A methionine, set between two valines on a β-strand, marks the site studied here on a T9SS type A sorting domain-containing protein from Flavobacterium. The binder is a 125-residue nanobody. All structures are computer models, and every effect on binding is a prediction from evaluating them, not a measurement.

Target sequence: MAALGVQDFEFSNYFNVYPNPVHDVLTISAKETIEISSISIYNTIGQLVMVIPNAKNIKTVDVSGLAPGNYFIKTHTDKGTANTKFIKN

Starting nanobody: DVQLVESGGGLVQPGGSLRLSCAASGRTVSDYAMGWFRQAPGKEREFVVAIALDRIFRDAVSLEGRFTISRDNAKNTVYLQINSLRPEDTAVYYCASSDYVIVTGRSVRTTFDYWGQGTLVTVSS

Numbering runs sequentially along each chain, not by an antibody scheme. The methionine is target M50. At the start, the nanobody's CDR3 forms backbone hydrogen bonds with this strand, CDR2 lies against it and the flanking loops, and CDR1 meets target N54. Mutations are always in the nanobody, and each round is compared with the baseline, the best design up to that point.

## Round 1: positions 57 and 100

Together, F57Y in CDR2 and Y100F in CDR3 are predicted to improve binding. F100 covers target M50 and I52 as the tyrosine did, while Y57 only grazes target L48, where F57 had packed, and V51. Elsewhere, binder Y32 gains a hydrogen bond to target N54, and binder V101 and V103 gain packing on target V51 and L48, respectively. Removing a hydroxyl may suit the nonpolar patch under position 100, but neither mutation can be credited alone. Both enter the baseline.

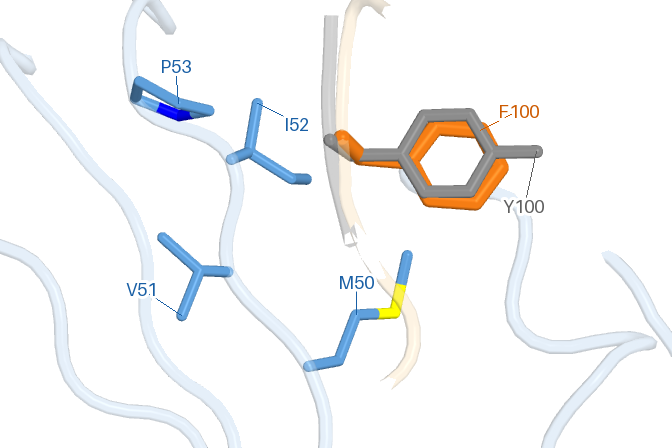
Y100F beside target M50, V51, I52 and P53, with the old side chain in gray, the new one in orange and target residues in blue. These views use one predicted model apiece and draw its polar contacts as dashes; the discussion ignores those that don't recur across predictions.

## Round 2: position 100

F100I ranks far lower. The phenyl ring lay on target M50 and I52, but with isoleucine the complex cannot be modelled with confidence. Hydrophobicity alone seems insufficient, perhaps because a branched chain cannot match a ring's broad face. F100 stays.

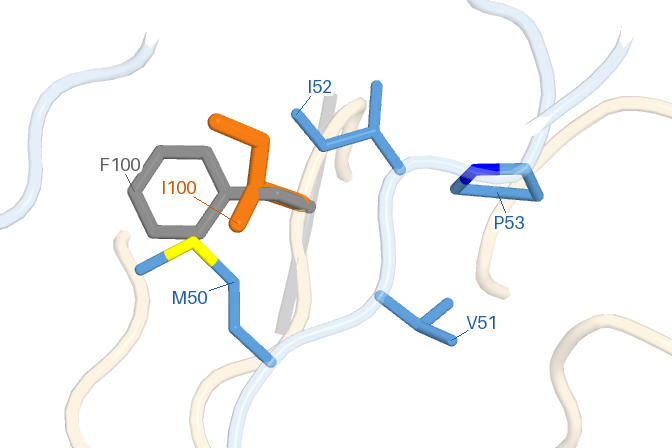
F100I near target M50, V51, I52 and P53.

## Round 3: positions 100 and 103

Combining F100Y with V103P, both in CDR3, is predicted to destabilize the complex greatly. Tyrosine keeps the contacts with target M50 and I52. Proline still touches target V49 but loses valine's backbone hydrogen bond to it and the packing on L48. Proline has no amide hydrogen to donate, making it the likelier cause, though the two effects are not separated. Neither mutation is kept.

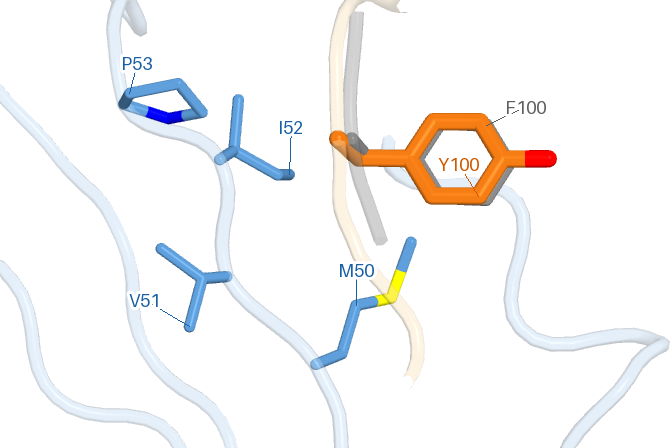
F100Y alongside target M50, V51, I52 and P53.

## Round 4: position 102

With I102T in CDR3, predicted affinity is lower. Isoleucine packs against target M50, whereas the smaller, polar threonine merely skims V49 and M50. Binder Y57 gains contact with target L48, but binder Y32 loses its hydrogen bond to N54. Reduced nonpolar coverage is a plausible cause, and I102 is retained.

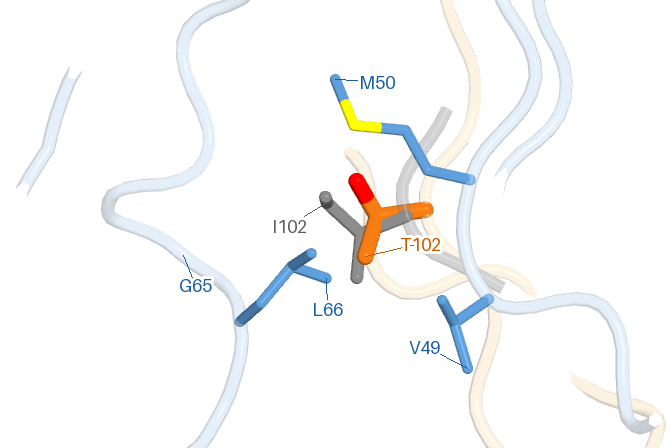
I102T among target V49, M50, G65 and L66.

## Round 5: position 31

D31N, in CDR1, is predicted to impair binding severely. Asparagine still rests on target N54 but lacks the backbone hydrogen bond that aspartate makes with it in this baseline. Binder I102 picks up contact with target G65. The lost bond may contribute, though it is unclear why so conservative a change costs so much. The baseline is unchanged.

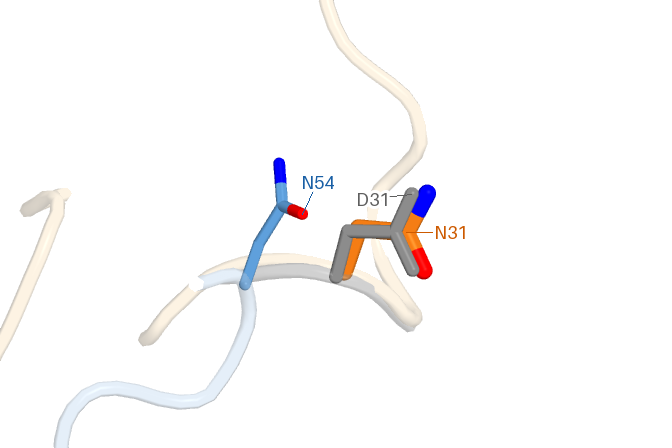
D31N next to target N54.

## Round 6: position 53

The CDR2 mutation L53F ranks much lower. Leucine fits against target S38, V51 and P53, while the phenylalanine variant has no reliable placement. A larger, rigid ring may be hard to accommodate there, so leucine remains.

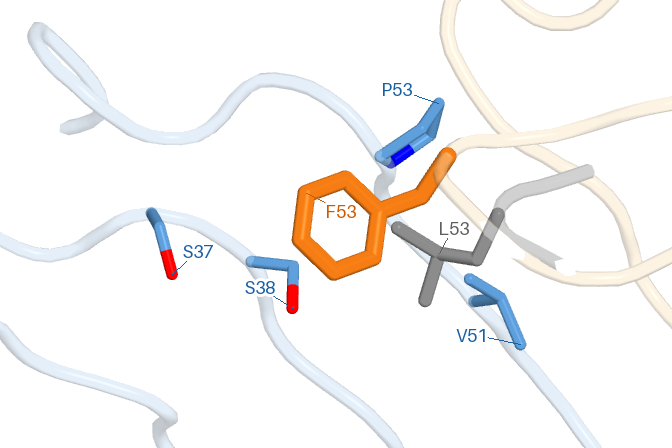
L53F with target S37, S38, V51 and P53.

## Round 7: position 102

I102V lowers predicted affinity. Valine gives up isoleucine's packing on target M50 and only brushes V49, G65 and L66. Since valine is nonpolar, this result and I102T together suggest that side-chain reach matters here. The mutation is discarded.

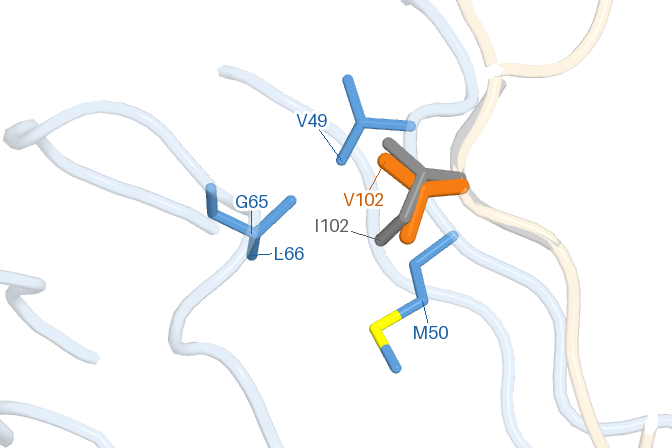
I102V near target V49, M50, G65 and L66.

## Round 8: positions 53 and 100

L53F paired with F100W ranks far below the baseline. No trustworthy arrangement emerges to replace the packing of binder L53 on target S38, V51 and P53, or of binder F100 on M50 and I52. L53F does this by itself, so tryptophan's own effect is unknown. Both mutations are dropped.

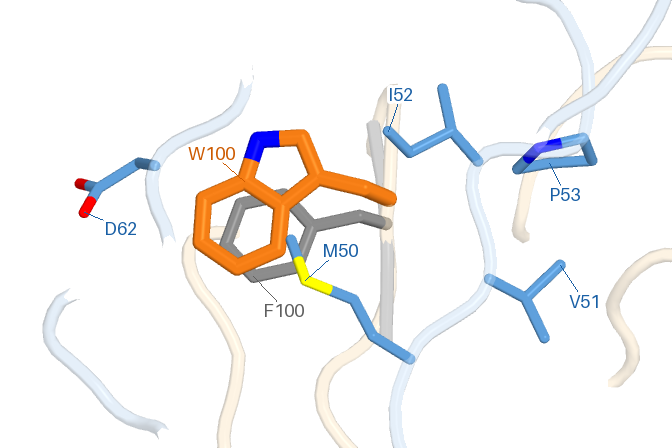
F100W with target M50, V51, I52, P53 and D62.

## Round 9: position 32

Y32W in CDR1 leaves predicted affinity about the same. Tyrosine hydrogen-bonds to target N54, and tryptophan packs against that residue instead. The larger ring may compensate for the missing bond, but with no clear gain the baseline keeps Y32.

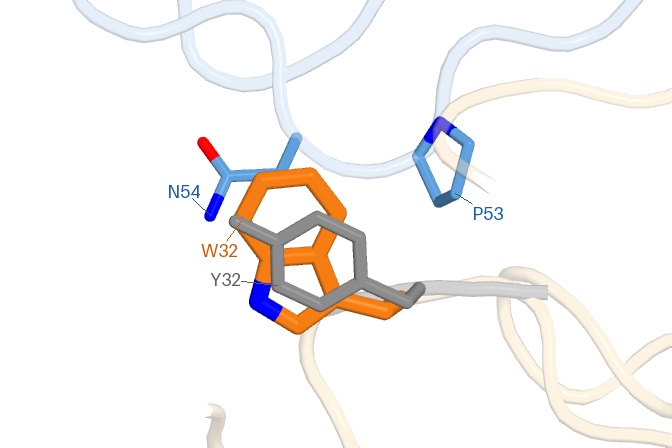
Y32W beside target P53 and N54.

## Round 10: position 101

V101T, in CDR3, is predicted to weaken the complex sharply. Valine both packs on target V51 and pairs with its backbone, whereas the threonine variant cannot be positioned confidently. The two side chains are similar in shape, which suggests that a hydroxyl is poorly tolerated at this nonpolar contact. V101 is kept.

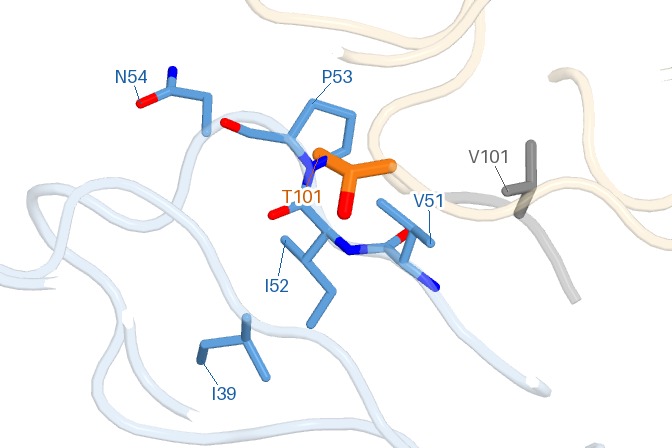
V101T, laid onto the earlier design's pose, with target I39, V51, I52, P53 and N54.

## Round 11: position 99

The design carrying D99N in CDR3 ranks lower. Aspartate has only glancing contact with target V51, I52 and P53, and asparagine with I52 and P53. The hydrogen bond from binder Y32 to target N54 also disappears. An indirect effect on loop geometry is possible, but these marginal contacts do not settle the cause. D99 stays.

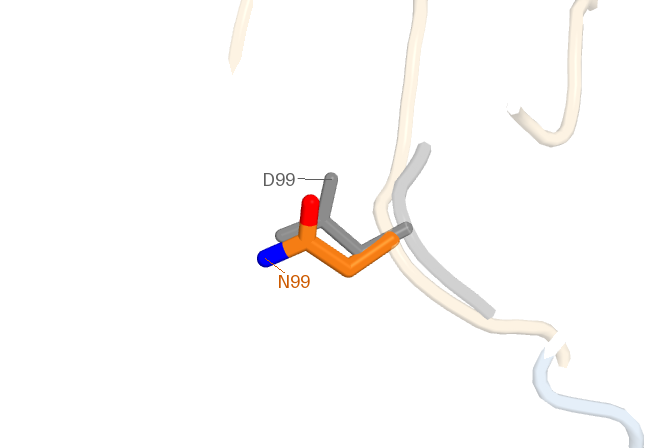
D99N, with no target residue close enough to be drawn.

## Round 12: position 31

Predicted affinity is much lower with D31L. Aspartate's packing and backbone hydrogen bond at target N54 give way to a model too uncertain to interpret. A nonpolar side chain may be ill suited to this polar loop residue, although polarity alone does not rescue D31N. Leucine is not adopted.

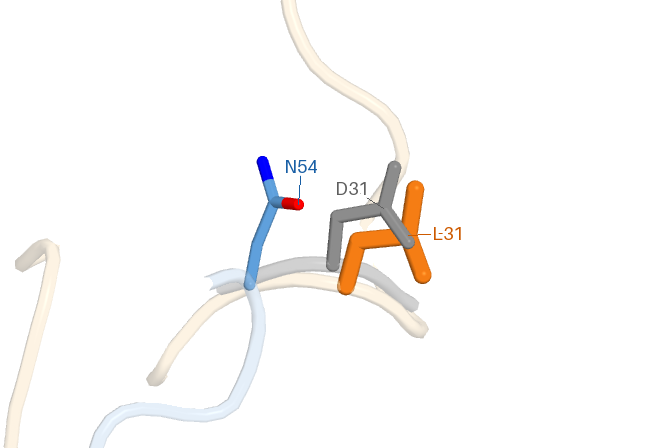
D31L next to target N54.

## Round 13: position 52

A52V, in CDR2, is predicted to stabilize the complex. Alanine hardly reaches target P53, but valine packs against both V51 and P53, probably filling spare room over this nonpolar surface. Neighboring binder L53 loses contact with target S38 and V51, while binder Y32 gains packing on N54. V52 joins the baseline.

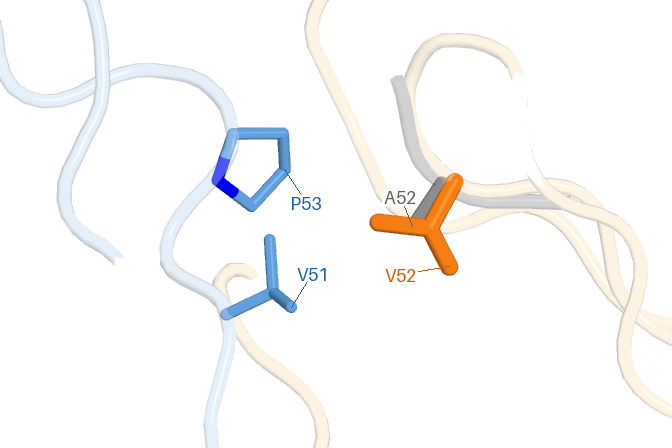
A52V beside target V51 and P53.

## Round 14: position 100

F100N ranks far lower. Asparagine still contacts target M50 and I52, but binder I102 loses its packing on M50. A small polar amide is presumably a poor cover for these hydrophobic side chains, consistent with a preference for an aromatic ring. Phenylalanine is retained.

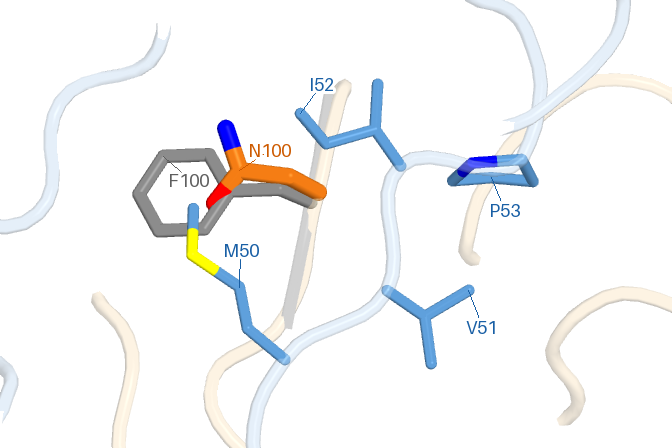
F100N against target M50, V51, I52 and P53.

## Round 15: position 103

V103I ranks about level with the baseline. Isoleucine preserves valine's packing on target L48 and V49 and its backbone hydrogen bond with V49. Both residues are β-branched and suit strand pairing, and the extra carbon appears to add little. V103 remains.

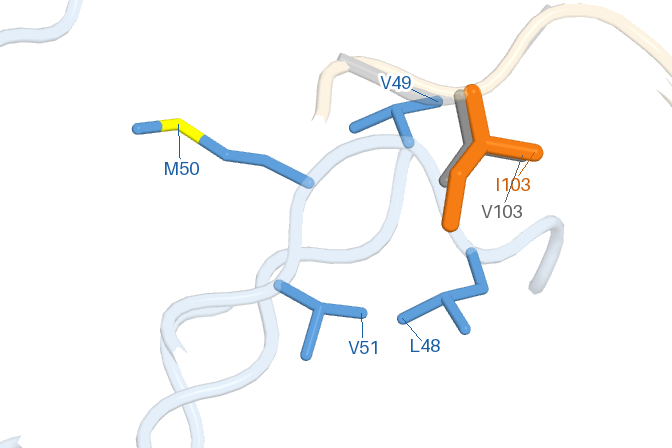
V103I along target L48, V49, M50 and V51.

## Round 16: position 101

V101N is predicted to impair binding greatly. In place of valine's packing and backbone pairing with target V51, no dependable binding mode is found. As with threonine, the likely problem is a polar group at a hydrophobic contact. The baseline stands.

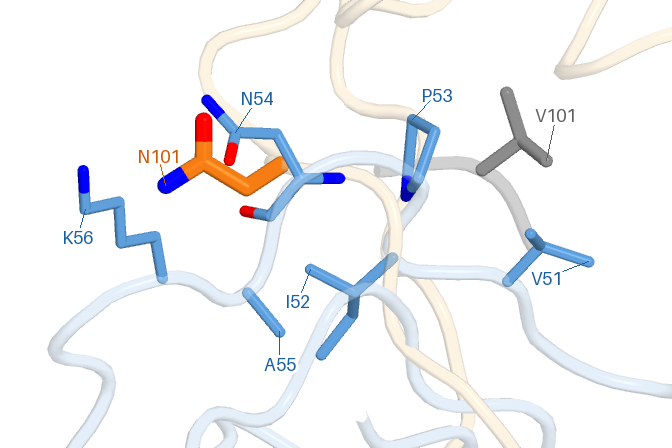
V101N, laid onto the earlier design's pose, with target V51, I52, P53, N54, A55 and K56.

## Round 17: position 110

With T110N in CDR3, predicted affinity is higher. Neither threonine nor asparagine touches the target consistently, and binder I102 loses its packing on target M50. The contacts do not explain the gain, which might arise from the conformation of the loop. N110 is carried forward.

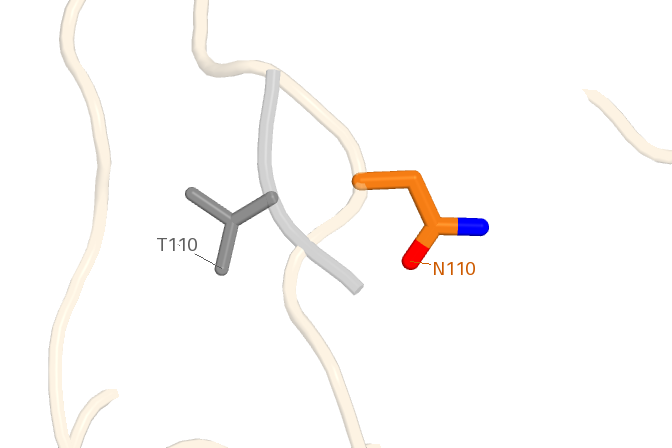
T110N, with no target residue near enough to be shown.

## Round 18: position 57

Y57D is predicted to destabilize the complex substantially. Tyrosine lightly touches target L48 and V51, whereas aspartate makes no lasting contact. Binder R55 gains packing on target L48, but binder V101 loses its packing on V51. An aromatic ring here may support the neighboring hydrophobic contacts in a way a short, charged side chain cannot. Y57 is kept.

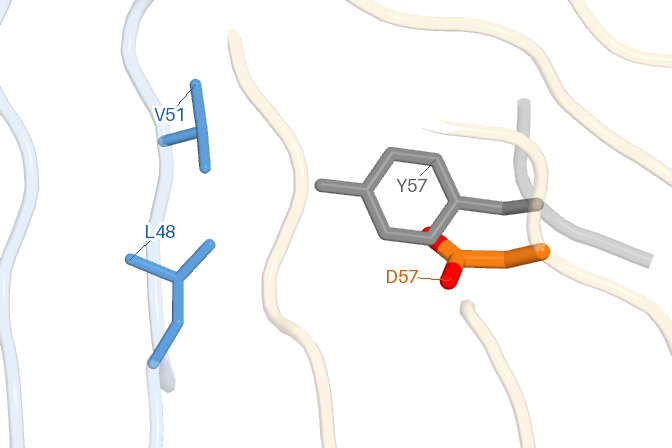
Y57D near target L48 and V51.

## Round 19: position 31

D31R makes little difference to the ranking. Aspartate packs on target N54 in this baseline, while arginine hydrogen-bonds to the backbone of target S37 and P53. Negative charge is thus apparently not essential, and these new bonds may supply compensation that asparagine and leucine lack. D31 is retained.

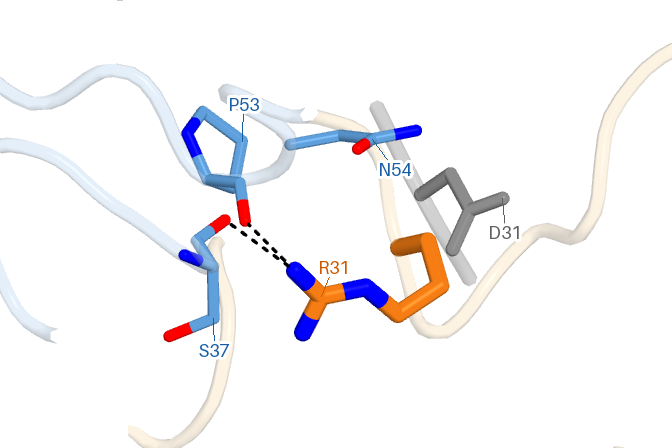
D31R with target S37, P53 and N54.

## The resulting design

The best design is the one from round 17, carrying A52V, F57Y, Y100F and T110N. It ranks far higher than the starting nanobody, and its interface is predicted with confidence.

Final nanobody: DVQLVESGGGLVQPGGSLRLSCAASGRTVSDYAMGWFRQAPGKEREFVVAIVLDRIYRDAVSLEGRFTISRDNAKNTVYLQINSLRPEDTAVYYCASSDFVIVTGRSVRNTFDYWGQGTLVTVSS

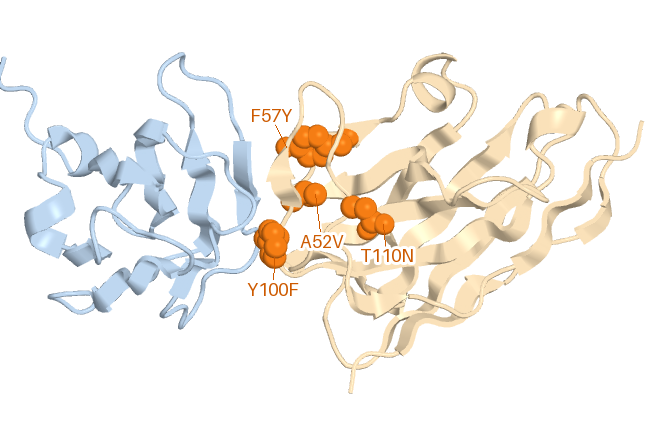
The whole final complex, with the target in pale blue, the binder in pale orange and side chains that differ from the start as orange spheres.

## What the target favors

The predictions favor a binder that pairs with the target's strand and covers its hydrophobic side chains. Binder V101 and V103 form backbone hydrogen bonds with target V51 and V49. Position 101 favors nonpolar valine, and position 103 accepts valine or isoleucine. Target M50 and I52 are best covered by an aromatic ring at binder position 100, phenylalanine in the best design. At 102, isoleucine is preferred to shorter side chains and finally rests on target G65, whose backbone also accepts a hydrogen bond from binder R109.

In CDR2, the models favor mid-sized aliphatic residues, with V52 over target V51 and P53 and L53 against P53, plus an aromatic residue at 57. Near target N54, binder position 32 takes tyrosine or tryptophan and position 31 takes aspartate or arginine. D99 and N110 are also preferred, for reasons the contacts leave open.

The predictions argue against polar side chains at 101, isoleucine or asparagine at 100, shortening 102, phenylalanine at 53, aspartate at 57, and asparagine or leucine at 31. Proline at 103, tried only alongside another mutation, is probably also best avoided because it interrupts the backbone pairing.